# Mutational analysis of an antibody Fv designed against a Rhizobium DUF982 protein

The target is a DUF982 domain-containing protein from Rhizobium, or possibly one domain of it.

Target sequence (residues cited without a prefix): MIQQNRAGFEPLVLVVPGEQTYRRVASLRQAAEALLIAWPSDDGEEYMDAVKTCFDAMQGKLTAVEARAAFVRAAVEAGLPIIAMVASAGEIDSRGPERRFRR

Starting Fv (heavy chain H: and light chain L:, each numbered sequentially): VH: QVQLVQSGAEVKKPGASVKVSCKASGYTFTDYFIHWVRQAPGQGLEWMGWIFPGDGETNYAQKFQGRVTMTRDTSISTAYMELSRLRSDDTAVYYCARLAVFLDPDDENDGDYWGQGTLVTVSS VL: DIQMTQSPSSLSASVGDRVTITCRASQSIGRAANWYQQKPGKAPKLLIYAASNLDSGVPSRFSGSGSGTDFTLTISSLQPEDFATYYCQQLFNRRHTFGQGTKVEIK

All structures and binding effects described here are predicted by computation, and none has been measured.

## 1. L:G30I + L:H96F

In the starting design, L:G30 in CDR-L1 makes no steady contact with the target, while L:H96 in CDR-L3 rests against I37. The mutant's predicted affinity increases, and it becomes the incumbent, the best design so far.

L:I30 lies against M48, V51 and K52 on a target helix, and L:F96 keeps the contact with I37. Covering a largely nonpolar surface that glycine leaves bare is a plausible source of the gain, although the two mutations are not tested separately.

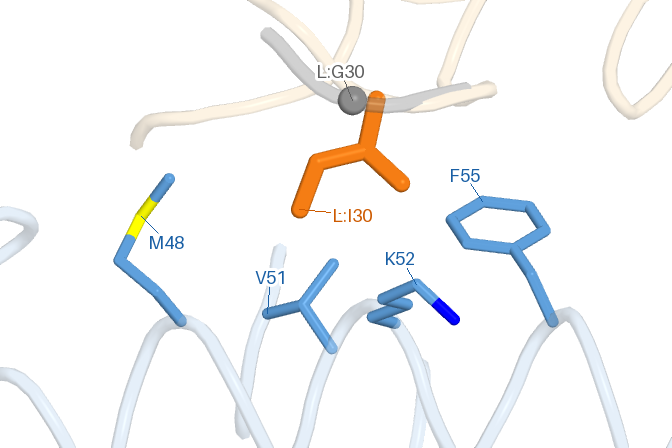
L:G30I beside M48, V51, K52 and F55, with the old side chain in gray, the new one in orange and target residues in blue. Each close-up shows one of several predicted models, with close polar atoms joined by dashes; only those that persist from model to model count as bonds in the text.

## 2. L:R31E

L:R31 in CDR-L1 lies against F55. The predicted verdict on reversing its charge is neutral for binding, and the incumbent stands.

The glutamate still touches F55 and adds a hydrogen bond to Q59. The aliphatic stem of either side chain can probably meet the aromatic ring, leaving the terminal charge with little influence.

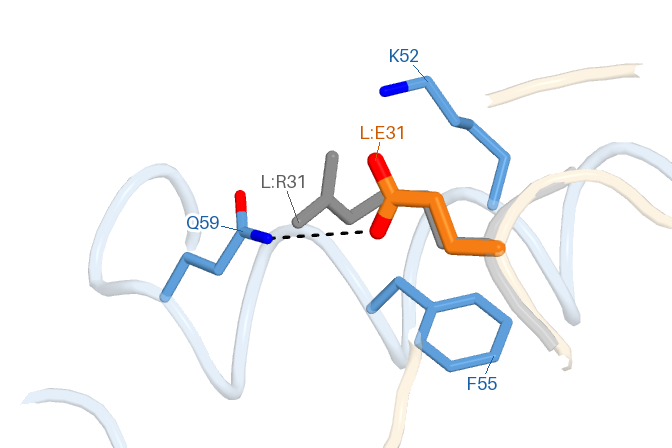
L:R31E with target residues K52, F55 and Q59.

## 3. H:F33D

H:F33 in CDR-H1 covers I37 and A38. Against the target, H:F33D is predicted to make a far worse binder, and it is discarded.

The aspartate gives up these nonpolar contacts and forms a salt bridge with R23, while H:D55 and H:E57 lose theirs to the same arginine. The mutant appears to sacrifice hydrophobic burial only to compete for a charge that already has partners.

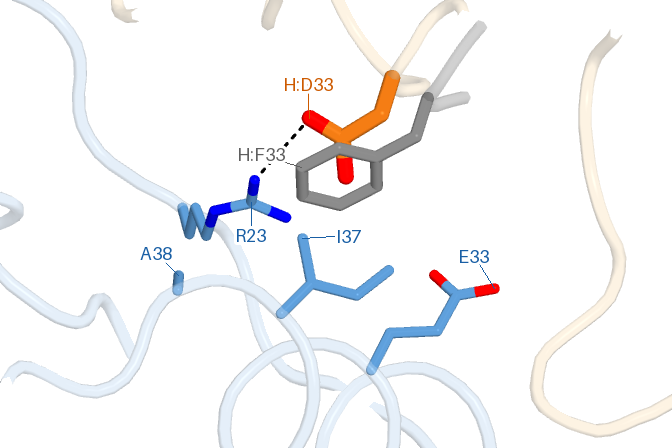
H:F33D with target residues R23, E33, I37 and A38.

## 4. H:D104I + L:N93K

In the incumbent, H:D104 in CDR-H3 has no persistent target contact, whereas L:N93 in CDR-L3 touches and hydrogen-bonds to D42. Predicted affinity decreases sharply, and neither mutation is kept.

The mutant cannot be placed reliably on the target, so no contacts are available to explain the loss. A lysine near D42 might seem complementary, but it could be too long for the site, or the isoleucine could disturb CDR-H3.

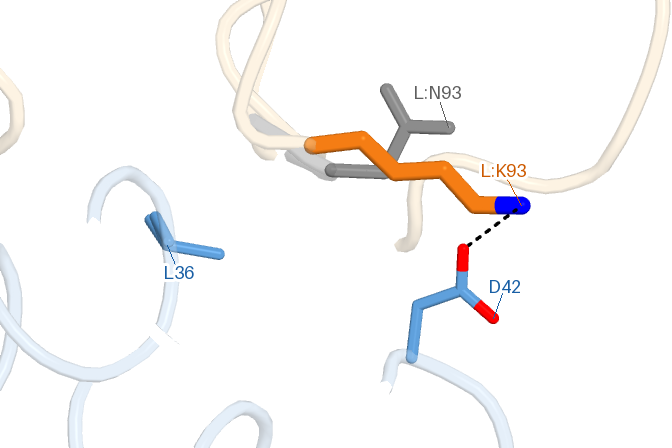
L:N93K with target residues L36 and D42.

## 5. L:N93Y + L:R94V

L:N93 engages D42, and its neighbor L:R94 touches I37, hydrogen-bonds to the backbone of W39 and pairs its own backbone with that of L36. The change is computed to be destabilizing for binding and is set aside.

L:Y93 leans on S41 and D42 without the former hydrogen bond, though L:Q27 now makes one to D42. L:V94 retains only the backbone link to L36. The lost side-chain interactions probably account for the decline, with neither mutation isolated as the cause.

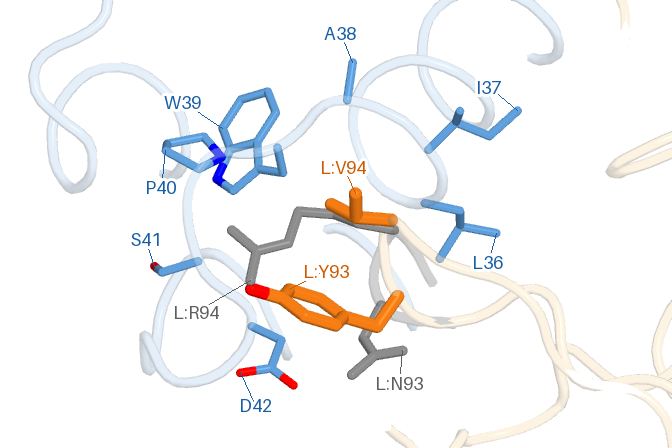
L:N93Y + L:R94V along the target segment from L36 to D42.

## 6. H:L103K

H:L103 in CDR-H3 has no stable contact with the target. H:L103K makes for a better predicted binder and enters the incumbent.

The lysine only grazes M58. Its neighbor H:F102 leaves R29 and gains contacts with L36, C54 and F55. An indirect effect on the loop, or the replacement of an exposed hydrophobic group, may be responsible, but the lysine's own contacts do not explain the gain.

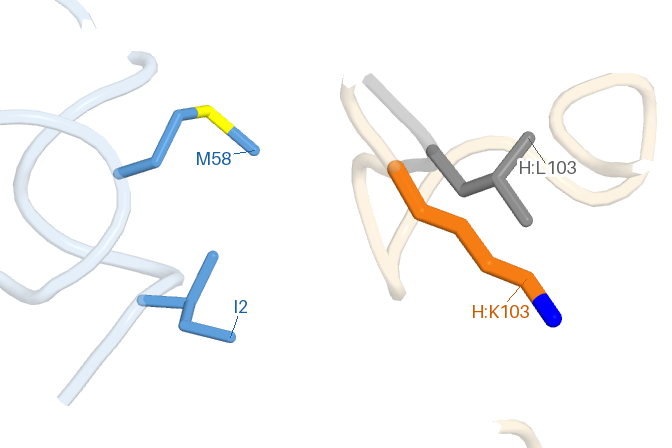
H:L103K with target residues I2 and M58.

## 7. H:E108D

H:E108, also in CDR-H3, makes no lasting target contact. Predicted affinity is maintained, and the incumbent is unchanged.

The shorter aspartate keeps the charge and likewise finds no partner. H:F102 returns to R29 and loses L36, C54 and F55 at no evident cost, which argues against crediting those contacts for the preceding gain.

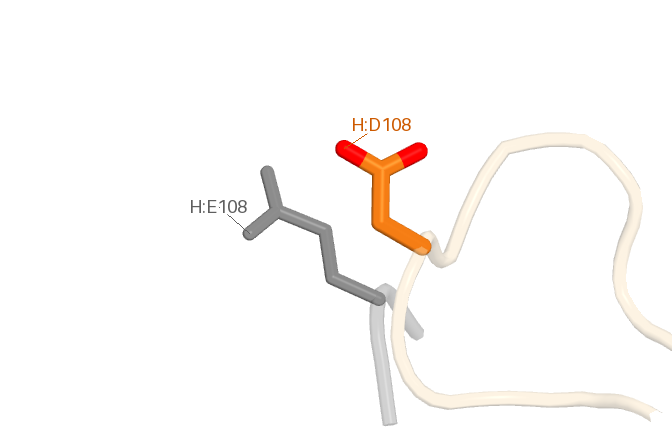
H:E108D, with no target residue near enough to be drawn.

## 8. H:F102I + L:R31K

H:F102 in CDR-H3 sits among A32, L36, C54, F55 and M58, and L:R31 also touches F55. The modelled verdict is neutral for binding, so the pair is not adopted.

H:I102 keeps A32, F55 and M58, while L:K31 stays on F55 and approaches the similarly charged K61. Both substitutions preserve the general character of the side chain, which may be sufficient.

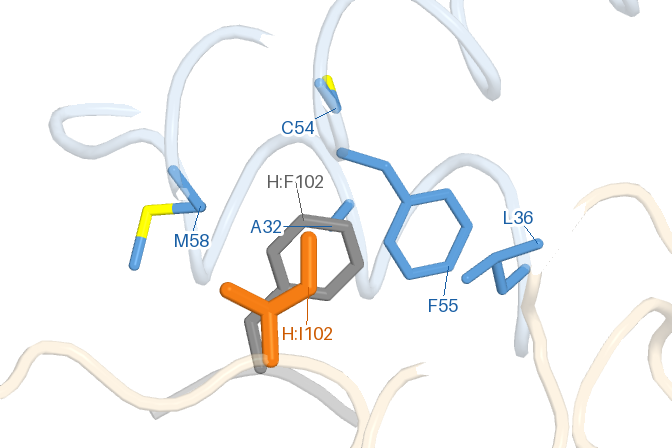
H:F102I with target residues A32, L36, C54, F55 and M58.

## 9. L:R31K

Here the arginine lying against F55 is replaced on its own. L:R31K makes for an essentially unchanged binder in the prediction, and the incumbent stays.

The lysine touches F55 and hydrogen-bonds to Q59, but sits near K61. These polar effects may cancel or simply be weak, and the equal tolerance of glutamate suggests the latter.

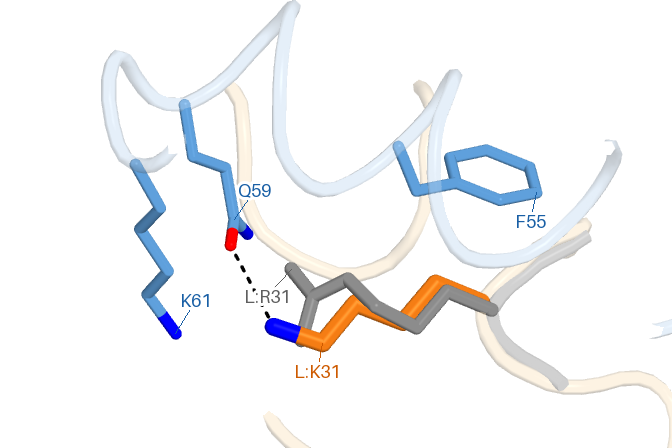
L:R31K with target residues F55, Q59 and K61.

## 10. H:F102I

The other half of the pair replaces the ring that contacts A32, L36, C54, F55 and M58. Computed affinity holds steady, and the incumbent keeps its phenylalanine.

Isoleucine again reaches A32, F55 and M58, and elsewhere L:N93 loses its hydrogen bond to D42. This hydrophobic patch between helices seems to accept a branched aliphatic group as readily as a ring.

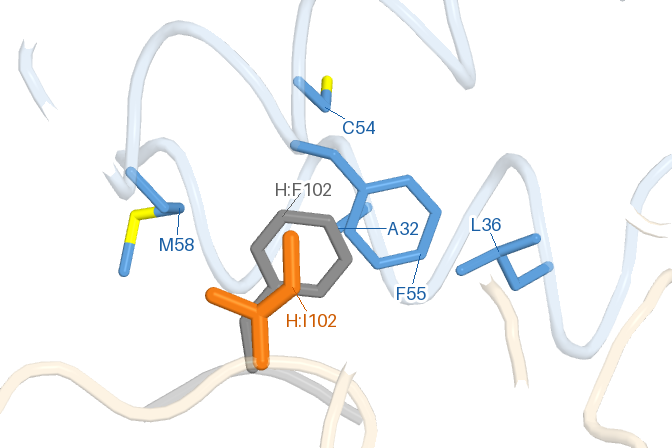
H:F102I amid A32, L36, C54, F55 and M58 of the target.

## 11. H:V101D + L:R31Y + L:F96I

H:V101 in CDR-H3 nestles against E33, L36 and I37, while L:R31 touches F55 and L:F96 touches I37. The combination is predicted to be strongly destabilizing for binding and is rejected.

No trustworthy bound arrangement emerges, so any explanation rests on chemistry alone. H:V101D is the leading suspect, since it would put a carboxylate against nonpolar residues and beside the acidic E33, but the other mutations may contribute.

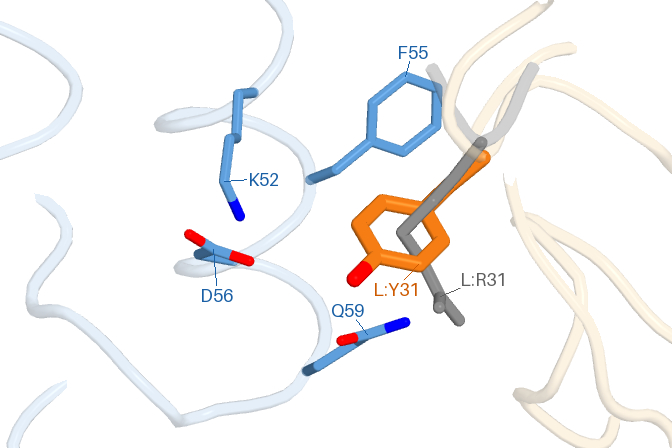
L:R31Y with target residues K52, F55, D56 and Q59.

## 12. L:L91R

L:L91 in CDR-L3 only brushes L36. L:L91R is expected to make a worse binder and is not retained.

The arginine's contact with L36 is just as marginal, but H:F102 loses L36, H:D110 loses a salt bridge with R29, and L:N93 loses its hydrogen bond to D42. The leucine may support the surrounding loops in a way that a long, charged side chain cannot.

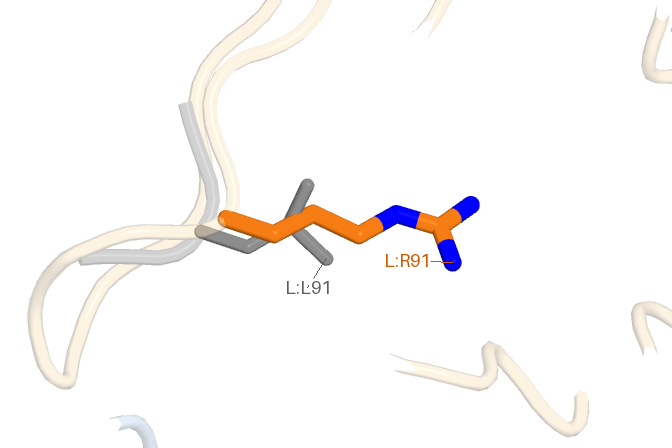
L:L91R, with no target residue within drawing distance.

## 13. H:E57D + H:F102I + H:D107E

H:E57 in CDR-H2 forms a salt bridge with R23, H:F102 occupies the patch around A32 and F55, and H:D107 in CDR-H3 has no steady partner. Predicted affinity increases, and all three mutations pass into the incumbent.

H:D57 preserves the bridge to R23, and H:I102 contacts L28, R29, A32, F55 and M58. H:E107 lies along R29, forms a salt bridge with it and hydrogen-bonds to S27. Because H:F102I alone is neutral, the added reach of H:E107 is an attractive explanation, although no mutant isolates it.

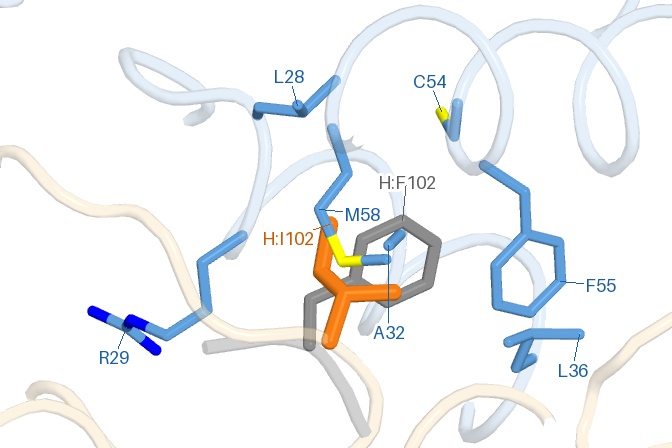
H:F102I with target residues L28, R29, A32, L36, C54, F55 and M58.

## 14. L:R31K + L:D55E + L:N93S

In the new incumbent, L:R31 touches F55, pairs with D56 and hydrogen-bonds to Q59, close to K61. L:D55 in CDR-L2 has no steady target contact, and L:N93 engages D42. The computed verdict is neutral for binding, and the incumbent remains.

L:K31 keeps F55 but loses D56 and Q59, and L:E55 stays unengaged. L:S93 reproduces the hydrogen bond to D42, suggesting that another small polar residue can stand in for asparagine.

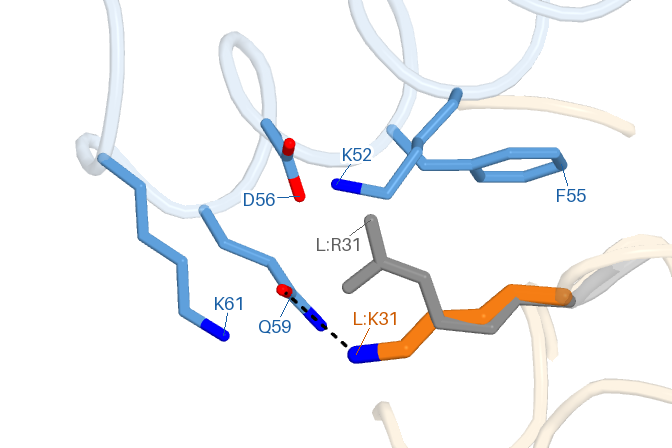
L:R31K with target residues K52, F55, D56, Q59 and K61.

## 15. H:D31E + H:D57Y + L:F96W

H:D31 in CDR-H1 makes a backbone hydrogen bond to R29, H:D57 pairs with R23, and L:F96 rests on I37. Together the mutations make for a worse predicted binder and are dropped.

H:E31 merely skims R29 and E33, H:Y57 contacts E19 instead of R23, and L:W96 stays on I37. Losing the polar links to the arginines is a likely cause, though the bulk of tryptophan could also matter.

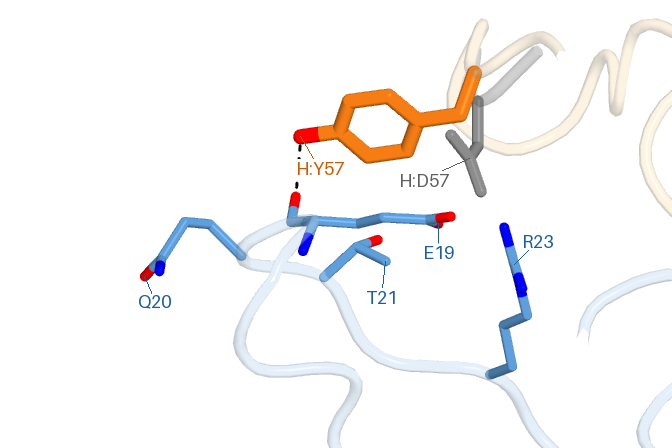
H:D57Y with target residues E19, Q20, T21 and R23.

## 16. L:R31E + L:D55E

L:R31 contacts F55, D56 and Q59, while L:D55 has no regular partner on the target. The mutant's modelled affinity is maintained, and it does not replace the incumbent.

L:E31 remains on F55 and forms a salt bridge with K52, and L:E55 again makes no steady contact. Both charges occur on this part of the target, which may be why either sign is tolerated at L:31.

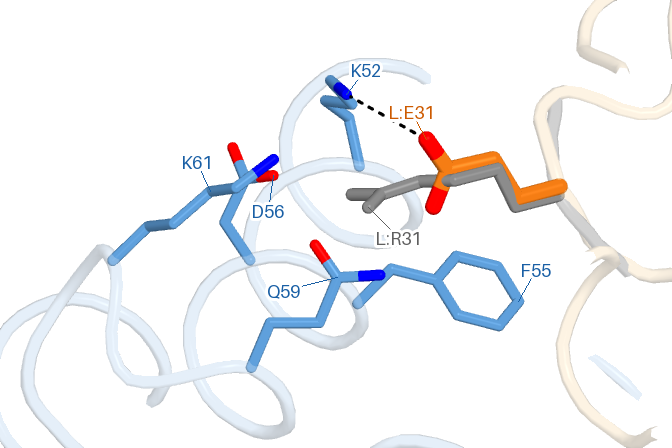
L:R31E with target residues K52, F55, D56, Q59 and K61.

## 17. H:I102F + L:I30F + L:R31N

H:I102 touches L28, R29, A32, F55 and M58, L:I30 covers M48, V51, K52 and F55, and L:R31 engages F55, D56 and Q59. The change is predicted to be destabilizing for binding and is not carried forward.

H:F102 exchanges L28 and R29 for C54, L:F30 keeps the same partners, and L:N31 retains only F55. The framework residue L:Y49 also loses M58. Two added rings may crowd the region around F55, but that effect cannot be separated from the shortening of L:31.

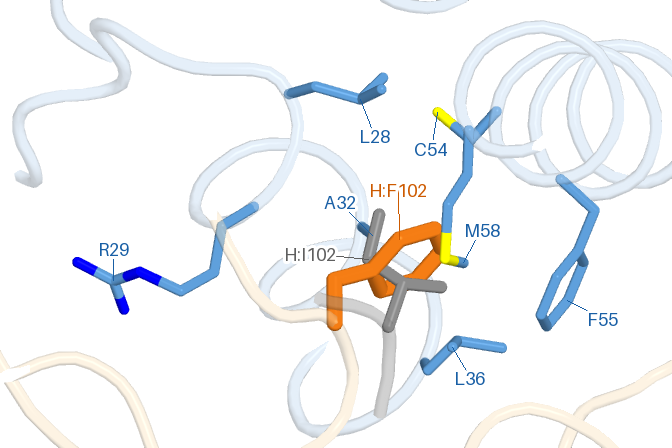
H:I102F with target residues L28, R29, A32, L36, C54, F55 and M58.

## 18. H:D106W + L:Y49F + L:S52L

H:D106 in CDR-H3 lightly contacts N5 and R6, L:Y49 lies against M58, and L:S52 in CDR-L2 just reaches Q59. The mutations make for a binder of unchanged predicted strength, and the incumbent is retained.

H:W106 settles against R6, L:F49 keeps M58, and L:L52 remains marginal to Q59. The tyrosine hydroxyl appears dispensable, and extra hydrophobic bulk at the periphery seems to add little.

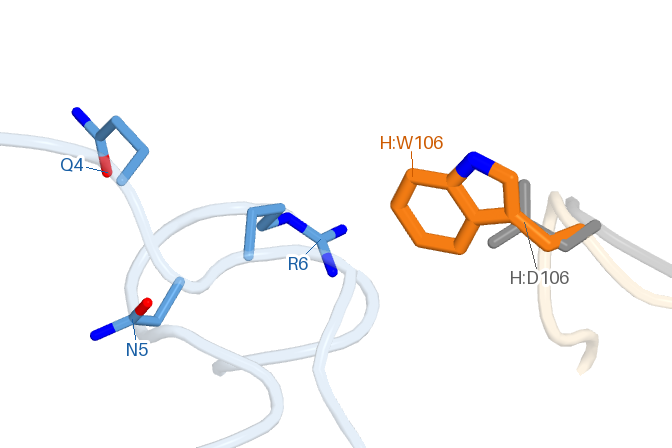
H:D106W with target residues Q4, N5 and R6.

## The final design and the target's preferences

The best design is mutant 13, which carries H:E57D + H:F102I + H:L103K + H:D107E + L:G30I + L:H96F relative to the start. It is predicted to bind far better than the starting Fv, with moderate confidence in the modelled interface.

Final sequence: VH: QVQLVQSGAEVKKPGASVKVSCKASGYTFTDYFIHWVRQAPGQGLEWMGWIFPGDGDTNYAQKFQGRVTMTRDTSISTAYMELSRLRSDDTAVYYCARLAVIKDPDEENDGDYWGQGTLVTVSS VL: DIQMTQSPSSLSASVGDRVTITCRASQSIIRAANWYQQKPGKAPKLLIYAASNLDSGVPSRFSGSGSGTDFTLTISSLQPEDFATYYCQQLFNRRFTFGQGTKVEIK

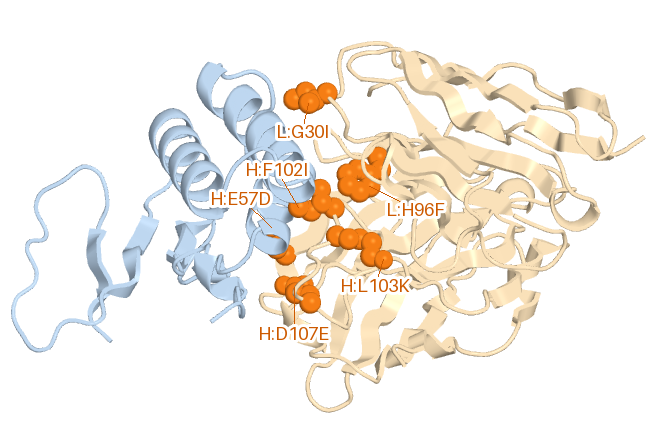
The final complex, with the target in pale blue, the binder in pale orange and side chains that differ from the start as orange spheres.

The predictions favor nonpolar coverage of the target's helices. H:F33, H:W50, H:V101 and L:F96 surround I37, isoleucine or phenylalanine at H:102 meets A32, F55 and M58, and L:I30 and L:F92 cover the surface around M48. At the margins, they favor acids at H:55 and H:57 facing R23, a glutamate at H:107 that reaches R29, a small polar residue at L:93 beside D42, and arginine at L:94. Several of these preferences are inferred from combined mutations. Lysine is preferred to leucine at H:103 for reasons that remain unclear, and L:31 accepts a long side chain of either charge against F55.

The predictions disfavor charge in place of hydrophobic residues within or supporting the central patch, as with aspartate at H:33, arginine at L:91 and probably aspartate at H:101. More tentatively, they argue against large residues at L:93, removal of the acid at H:57, and simultaneous aromatic rings at L:30 and H:102.